# Substitutions in a nanobody designed against an ArsR family regulator

An aspartate set among the hydrophobic side chains of a helix marked the site studied on the target, an ArsR family transcriptional regulator from Alphaproteobacteria. An arginine-bearing loop and the C-terminal tail completed the surface.

Target sequence: MTADSAFLAHLKEDRRLVVLRLLKEAGGSANDSILEVGLQQLGHRRGLTREVVRTELEWLKERRLVTLEMFKDTVMVASITARGASVADGHEKVEGVKVPSIF

Starting nanobody (VHH): QVQLQESGGGLVQAGGSLRLSCTVSGRTINDGFMGWFRQAAGKGREFVAAMRAFLGLPYHTDSVKGRFTISKDSAKNTMYLQMNSLKPEDTAVYYCAHSDDIDFQYDPSYADNWGQGTQVTVSS

This is the structural model for those sequences.
Amino acid sequence: MTADSAFLAHLKEDRRLVVLRLLKEAGGSANDSILEVGLQQLGHRRGLTREVVRTELEWLKERRLVTLEMFKDTVMVASITARGASVADGHEKVEGVKVPSIF
Amino acid sequence: QVQLQESGGGLVQAGGSLRLSCTVSGRTINDGFMGWFRQAAGKGREFVAAMRAFLGLPYHTDSVKGRFTISKDSAKNTMYLQMNSLKPEDTAVYYCAHSDDIDFQYDPSYADNWGQGTQVTVSS
């Protein structure tokens, strides 16, 4: 794995944790454009597109951390699962999701 | 105005330990990202470690993982780098930085402010 690949993995792991935390703070659900803005505000300012957000959401769905629904073919709504909330709080570890800090 | 001041550098024998400090004024250490970089003679600045104030564990570059630990003391508005098992290749000027952009860890041009640096020299 090259240095660029290691940093890319770090970015993806951080984005995935941030998405789960944003969903918890939003009361369990949010659409992709709200998540994109939240990710940007938490440091993911470059190279982030709606398509990147949707790719991360599909990755989280595959691991049962969120559920996804398309509204009118244009809006993807993500809802955090009980497993996703457990991961966001650091009670369960999933490879590919950054471990939360207890700070 | 944001200012960062490093301290704690010096000469240490290989295998030894050293703790660097970065005291921040003009902003709280609890906003955005804080990080450590190093620059060996004749080379560019290389990422060492960074932390976000309130979410996620610190990230360390592979060459220091397990040997260096980044931490903070919010009451003193100070970030630390605990360096253990030091090697001659760790010899460099160490800089602290802050940024609101996670990409500063890959590209130092995204750092918003830098300290003046502290020299660490590891003799064999």

All structures and changes in binding were predicted by computer, and none was measured experimentally. Numbering is sequential along each chain, and residues belong to the nanobody unless assigned to the target.

Initially, Arg52 in CDR2 formed a salt bridge with that aspartate, target Asp14, while Leu57 lay along the tail. In CDR3, Ile102 nestled among target Leu11, Asp14, Gly43 and His44. Each mutant was compared with its parent sequence, the best design up to that point, and substitutions were carried forward only where stated.

## Ala53Ser/Gly56Arg/Gln105Leu

Ala53Ser/Gly56Arg/Gln105Leu scored far below the starting sequence and could not be placed reliably. In CDR2, Ala53 and Gly56 had skimmed the target's tail, where arginine may have lacked room. In CDR3, leucine could not reproduce the hydrogen bond from Gln105 to target His10.

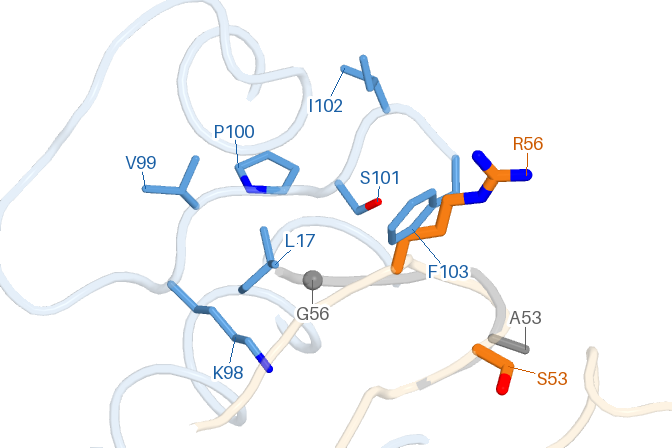
Gly56Arg and Ala53Ser are overlaid on the parent pose near target Leu17 and Lys98 to Phe103, with old side chains gray, new ones orange and target residues blue. Here and below, any dashes link polar atoms that lie close in one sampled model; only those that persist from model to model count as bonds in the text.

## Leu57Pro/Tyr110Trp

Predicted affinity fell steeply with Leu57Pro/Tyr110Trp, and no dependable complex emerged. The Leu57 backbone had hydrogen-bonded to target Lys98 and Val99, an arrangement that proline, lacking an amide hydrogen, could disrupt. Tryptophan may also have disturbed the hydrogen bond from CDR3 Tyr110 to target Arg46.

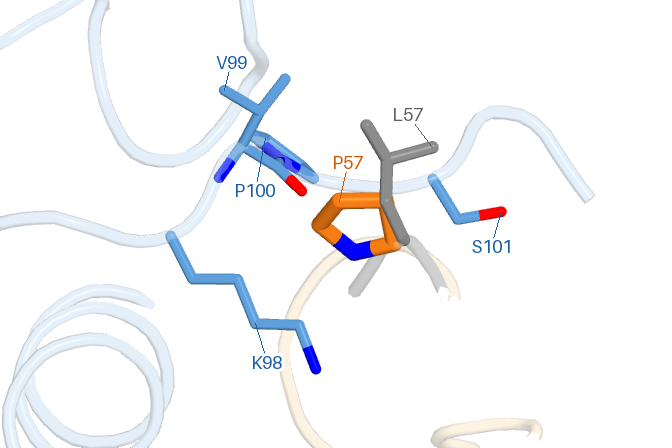
Leu57Pro is overlaid on the parent pose beside target Lys98 to Ser101.

## Pro58Ala/Tyr59Arg/Asp103Glu

Pro58Ala/Tyr59Arg/Asp103Glu ranked higher and became the parent sequence. In a shifted pose, Ala58 made a main-chain hydrogen bond with target Ser101 and rested against target Phe103, while Glu103 in CDR3 reached target Phe7. Arg59 gave up the tyrosine's contact with target His10, and Gln105 also left the helix. Freeing the backbone amide at position 58 plausibly helped CDR2 pair with the tail, although that substitution was not tested alone.

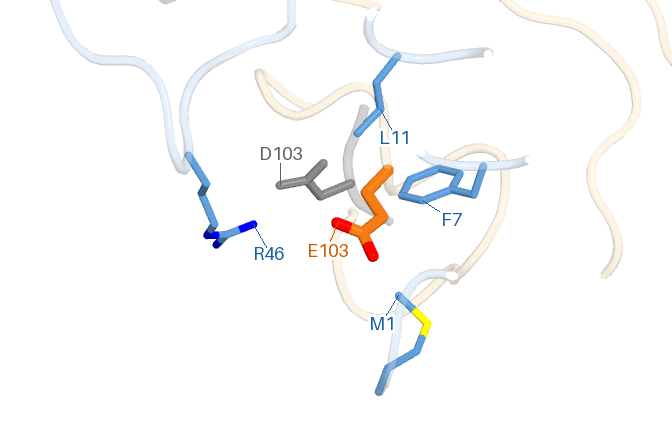
Asp103Glu is shown with target Phe7, Leu11 and Arg46.

## Gln105Met/Tyr106Asp

The CDR3 pair Gln105Met/Tyr106Asp was predicted to weaken binding greatly. Met105, like the glutamine before it, found no lasting partner. Asp106 still touched target Phe7, but presumably offered that ring less surface than tyrosine had. Elsewhere, Leu55 lost its backbone hydrogen bond to target Arg21.

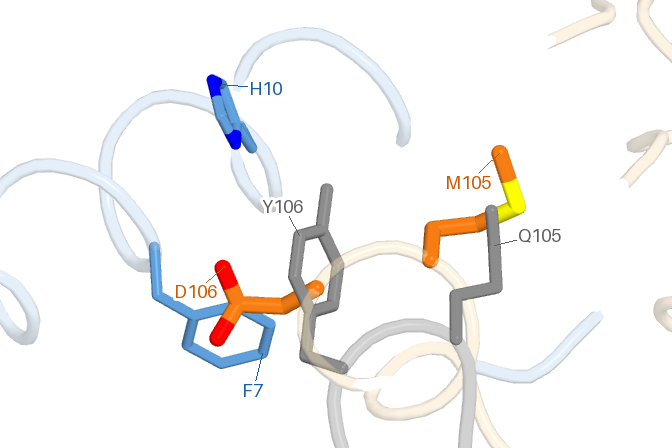
Tyr106Asp and Gln105Met appear beside target Phe7 and His10.

## Glu103Asp/Gln105Met/Tyr106Asp

Glu103Asp/Gln105Met/Tyr106Asp ranked far lower than the parent sequence. Glu103 and Tyr106 had both leaned on target Phe7, so shortening them may have left the ring poorly covered. The mutant's position was too uncertain to confirm this.

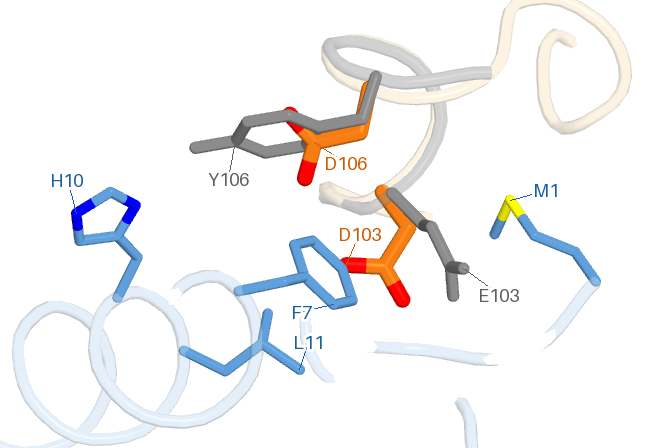
Glu103Asp and Tyr106Asp are superimposed on the parent pose near target Phe7, His10 and Leu11.

## Asp100Ile/Tyr110Arg/Asp112Trp

Asp100Ile/Tyr110Arg/Asp112Trp was expected to reduce affinity sharply and gave no trustworthy pose. Both CDR3 aspartates had grazed target Arg45, and Tyr110 had lain against target Arg46. Removing negative charges and adding a positive one probably suited this basic loop poorly.

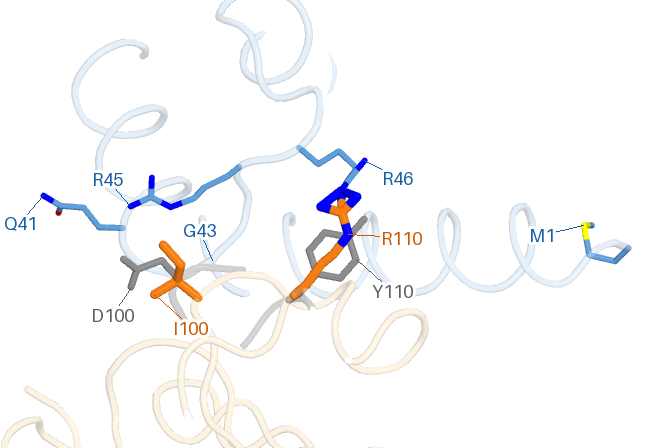
Asp100Ile and Tyr110Arg are shown with target Gln41, Gly43, Arg45 and Arg46.

## Gly32Leu/Phe54Tyr/Asp112Leu

Gly32Leu/Phe54Tyr/Asp112Leu scored about level with the parent sequence and was not retained. Position 32 in CDR1 remained peripheral, and Leu112 lost a marginal contact with target Arg45. In CDR2, Tyr54 stayed against target Glu25 while exchanging target Leu42 for Leu22. New hydrogen bonds from Asp100 and Asp101 to the basic loop's backbone brought no net predicted gain.

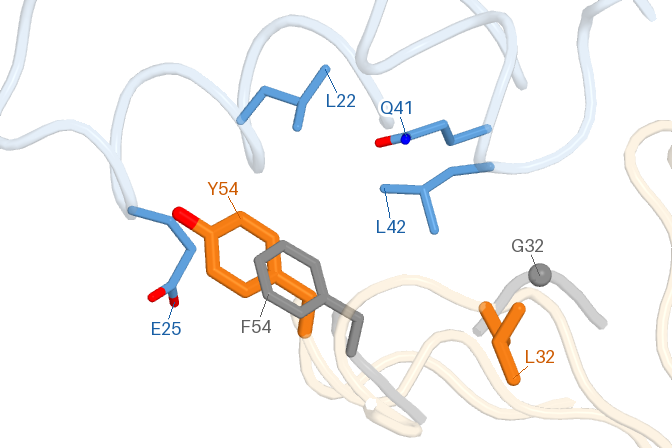
Phe54Tyr and Gly32Leu appear with target Leu22, Glu25, Gln41 and Leu42.

## Arg52Leu/Glu103His

With Arg52Leu/Glu103His, predicted affinity fell. Leucine could not keep the arginine's salt bridge to target Asp14 or its hydrogen bond to the backbone of target Leu42. The nanobody adopted a different pose, in which His103 hydrogen-bonded to target Asp14 and Arg21, apparently an incomplete replacement.

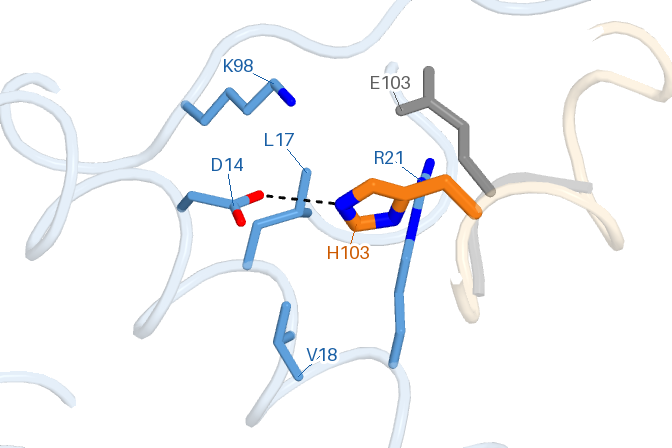
Glu103His is shown near target Asp14, Leu17, Val18 and Arg21, with the parent laid onto the new pose.

## Leu57Thr/Arg59Tyr

Leu57Thr/Arg59Tyr was predicted to strengthen binding and was carried forward. Arg59 had only brushed the like-charged target Lys98, whereas the restored tyrosine lay against that lysine and hydrogen-bonded to target Asp14. Thr57 also met target Lys98, giving up the leucine's contacts with target Leu17, Arg21 and Pro100. The contacts suggested that tyrosine was the useful change, but this mutant did not separate the two.

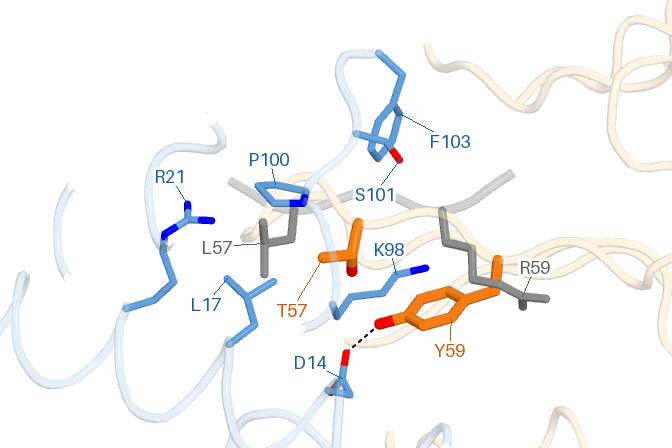
Leu57Thr and Arg59Tyr are shown among target Asp14, Leu17, Arg21, Lys98 and Pro100.

## Leu55Gly/Tyr59Pro/Ile102Val/Tyr106Phe

Leu55Gly/Tyr59Pro/Ile102Val/Tyr106Phe scored far below the parent sequence, with its placement unresolved. Glycine removed the side chain covering target Val18 and Arg21, and proline removed the hydroxyl directed at target Asp14. The CDR3 substitutions, near target Leu11 and Phe7, were chemically milder, but their share of the loss was unknown.

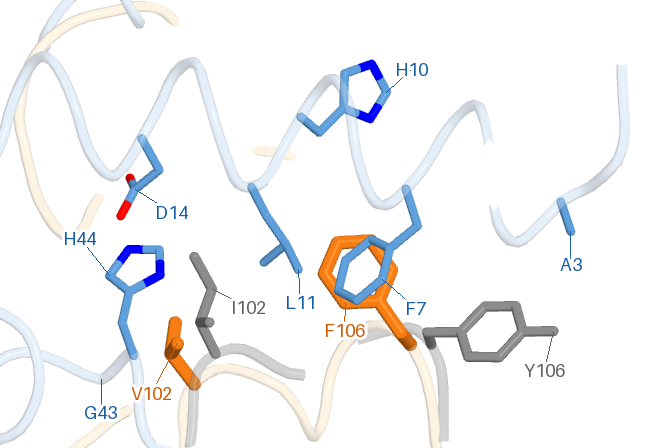
Ile102Val and Tyr106Phe are overlaid on the parent pose near target Phe7, Leu11, Asp14 and His44.

## Arg52Phe/Ala53Ile/Thr57Trp

A large fall in predicted affinity followed Arg52Phe/Ala53Ile/Thr57Trp, which yielded no convincing complex. Phenylalanine could not supply the charge that had paired with target Asp14. Added bulk at positions 53 and 57, previously beside target Phe103 and Lys98, may also have crowded the tail.

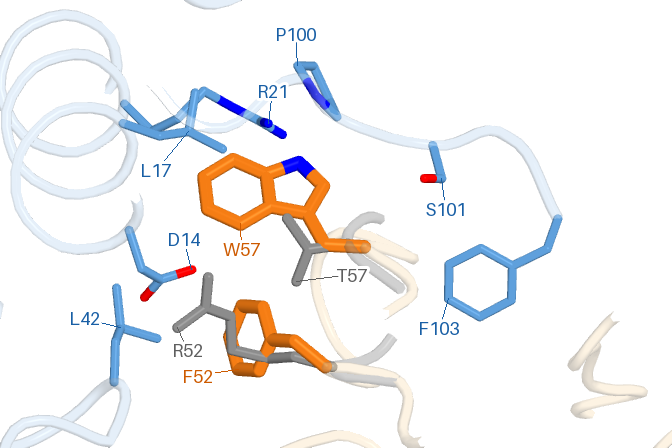
Thr57Trp and Arg52Phe are superimposed on the parent pose near target Asp14, Leu17, Leu42 and Pro100.

## Ala58Pro/Asp101Tyr/Ile102Lys/Glu103Leu

Ala58Pro/Asp101Tyr/Ile102Lys/Glu103Leu ranked much lower and had no well-defined pose. It eliminated the salt bridge from Asp101 to target Arg46, removed the nearby acid at position 103 and put a positive charge where isoleucine had met target Leu11. Proline may additionally have disturbed the backbone hydrogen bond from Ala58 to target Lys98.

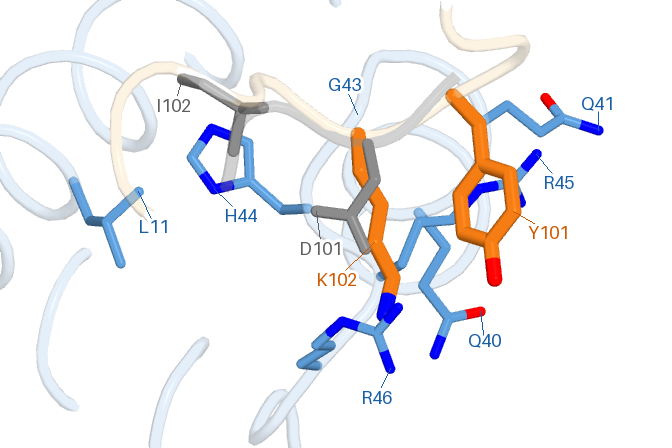
Asp101Tyr and Ile102Lys are overlaid on the parent pose beside target Leu11 and Gly43 to Arg46.

## Tyr59Trp/Asp100Asn/Asp101Thr/Tyr110Phe

Tyr59Trp/Asp100Asn/Asp101Thr/Tyr110Phe was expected to reduce affinity greatly, and its orientation was uncertain. Neutralizing both aspartates probably lessened the attraction to target Arg45 and Arg46, although Phe110 preserved the ring that had contacted the latter. Tryptophan also lacked the hydroxyl through which Tyr59 had engaged target Asp14.

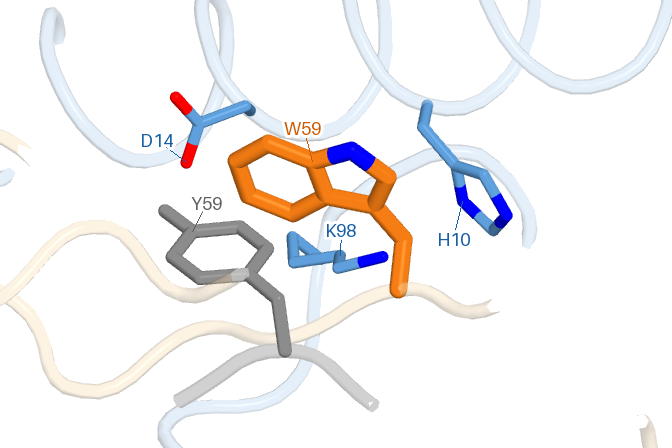
Tyr59Trp is shown with target His10, Asp14 and Lys98.

## Thr57Leu/Glu103Asp/Gln105Met/Tyr106Asp

Predicted affinity rose with Thr57Leu/Glu103Asp/Gln105Met/Tyr106Asp, which became the parent sequence. Leu57 regained target Leu17 and Pro100, and Met105 settled against target Phe7 and His10, where glutamine had made no stable contact. Asp103 and Asp106 both formed salt bridges with target Arg46, although Asp106 also approached the like-charged target Asp4.

The same CDR3 substitutions had scored very poorly in Glu103Asp/Gln105Met/Tyr106Asp, whose full sequence differed from this one only in having Arg59. Tyr59 therefore made the difference in this background, perhaps by holding the nanobody where CDR3 could engage.

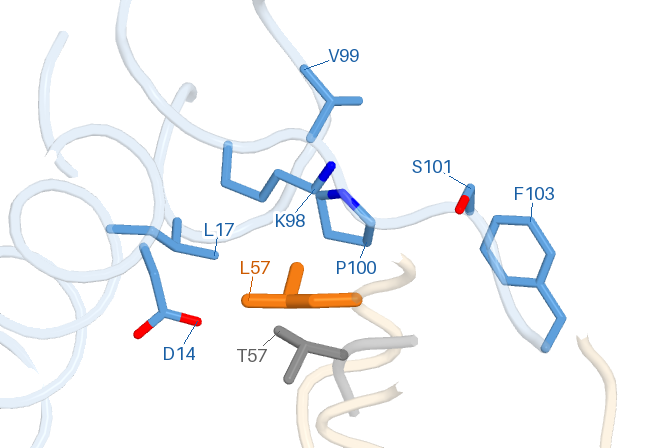
Thr57Leu appears with target Leu17, Lys98, Val99 and Pro100.

## Asp103Arg/Met105Glu/Asp106Tyr

Asp103Arg/Met105Glu/Asp106Tyr scored far below the new parent sequence. The salt bridges to target Arg46 disappeared, and Arg103 placed a probably repulsive charge beside it. In the shifted pose, Glu105 paired with target Lys98 and Tyr106 hydrogen-bonded to target His10, but Gly56 lost its main-chain bonds to the tail.

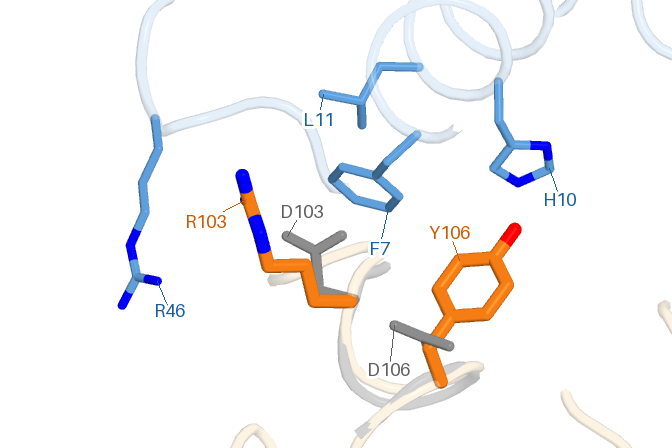
Asp106Tyr and Asp103Arg are shown near target Phe7, His10 and Arg46, with the parent laid onto the new pose.

## Ala58Asp/Tyr59Asp

Ala58Asp/Tyr59Asp was predicted to weaken binding substantially. Asp59 gained a salt bridge with target Lys98, but sacrificed the aromatic contacts and brought negative charge close to target Asp14. The pose shifted, and positions 56 and 58 lost their backbone bonds to the tail. Matching the lysine's charge apparently did not offset these costs.

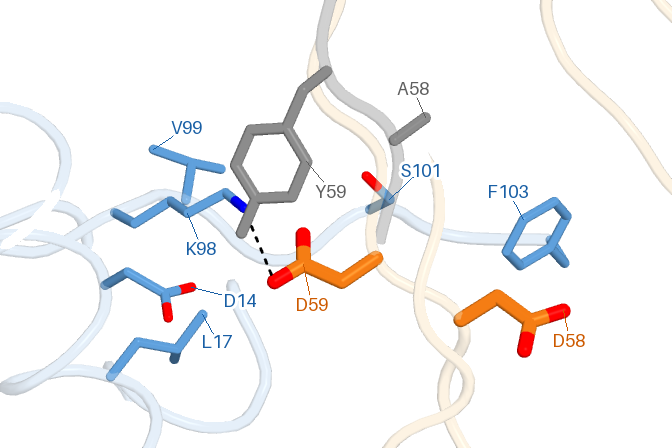
Tyr59Asp and Ala58Asp appear near target Asp14, Lys98 and Phe103, with the parent laid onto the new pose.

## Arg52Lys/Leu55Phe

Arg52Lys/Leu55Phe ranked far lower. Lys52 preserved the interactions with target Asp14 and Leu42, and Phe55 kept target Arg21 while adding target Val18. Apart from Asp101 parting from target Arg45, the contacts offered little explanation for so large a drop.

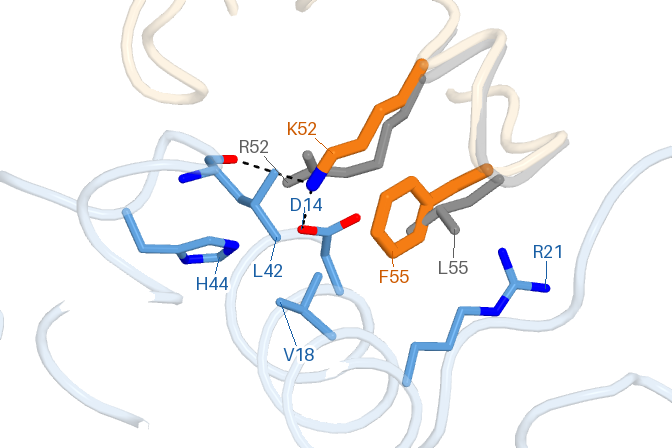
Arg52Lys and Leu55Phe are shown with target Asp14, Val18, Arg21 and Leu42.

## Leu55Tyr/Ile102Phe/Asp106Thr

Leu55Tyr/Ile102Phe/Asp106Thr scored below the parent sequence. Tyr55 added a hydrogen bond to target Glu25, and Phe102 extended to target Phe7 and His10. However, Thr106 could not form the salt bridge with target Arg46, and Met105 lost touch with target Phe7. These losses may have outweighed the broader aromatic contacts.

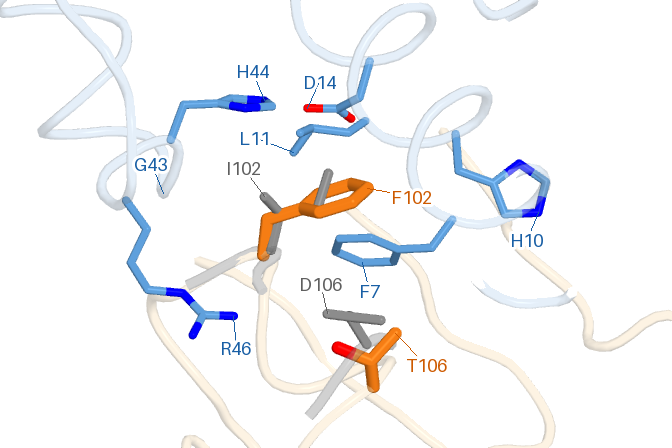
Ile102Phe and Asp106Thr appear among target Phe7, His10, Leu11 and Arg46.

## The design carrying Pro58Ala/Gln105Met/Tyr106Asp

The best design overall came from Thr57Leu/Glu103Asp/Gln105Met/Tyr106Asp: QVQLQESGGGLVQAGGSLRLSCTVSGRTINDGFMGWFRQAAGKGREFVAAMRAFLGLAYHTDSVKGRFTISKDSAKNTMYLQMNSLKPEDTAVYYCAHSDDIDFMDDPSYADNWGQGTQVTVSS

It ranked far above the starting nanobody, and its interface was predicted with confidence. Positions 57, 59 and 103 had returned to their original residues, leaving Pro58Ala/Gln105Met/Tyr106Asp as the net change.

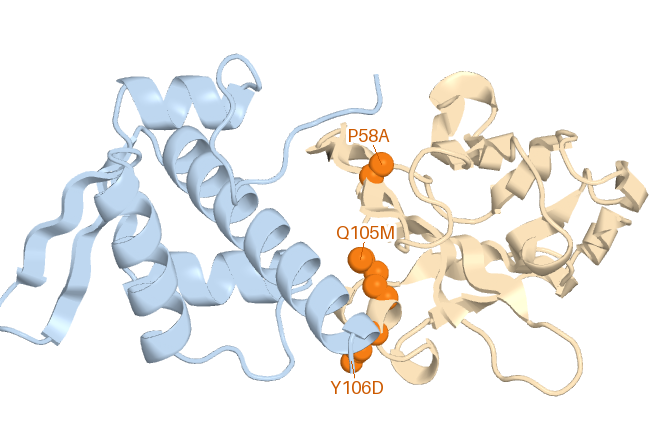
The final complex is shown with the target pale blue, the nanobody pale orange and the side chains that differ from the start as orange spheres.

## What the predictions favored

In CDR2, the predictions favored Arg52 paired with target Asp14, and a neutral aromatic donor, Tyr59, between that aspartate and target Lys98. Leucines at 55 and 57 covered target Arg21, Leu17 and Pro100, while the small Gly56 and Ala58 hydrogen-bonded to the tail through their backbones.

In CDR3, they favored aliphatic Ile102 between the helix and the basic loop, Met105 against target Phe7 and His10, and aspartates at 101, 103 and 106 facing target Arg45 and Arg46. Met105 and Asp106 were favored as a pair with Tyr59, but not with Arg59.

Lower-ranking mutants argued against positive charge facing the basic loop, either charge at position 59, proline or large side chains at positions 56 to 58 beyond the existing leucine, and replacement of Arg52. Because these substitutions came in groups, most individual preferences remained inferences. Extra contacts alone did not reliably raise predicted affinity, and the best design combined backbone pairing along the tail, hydrophobic cover on the helix and acidic partners for the loop.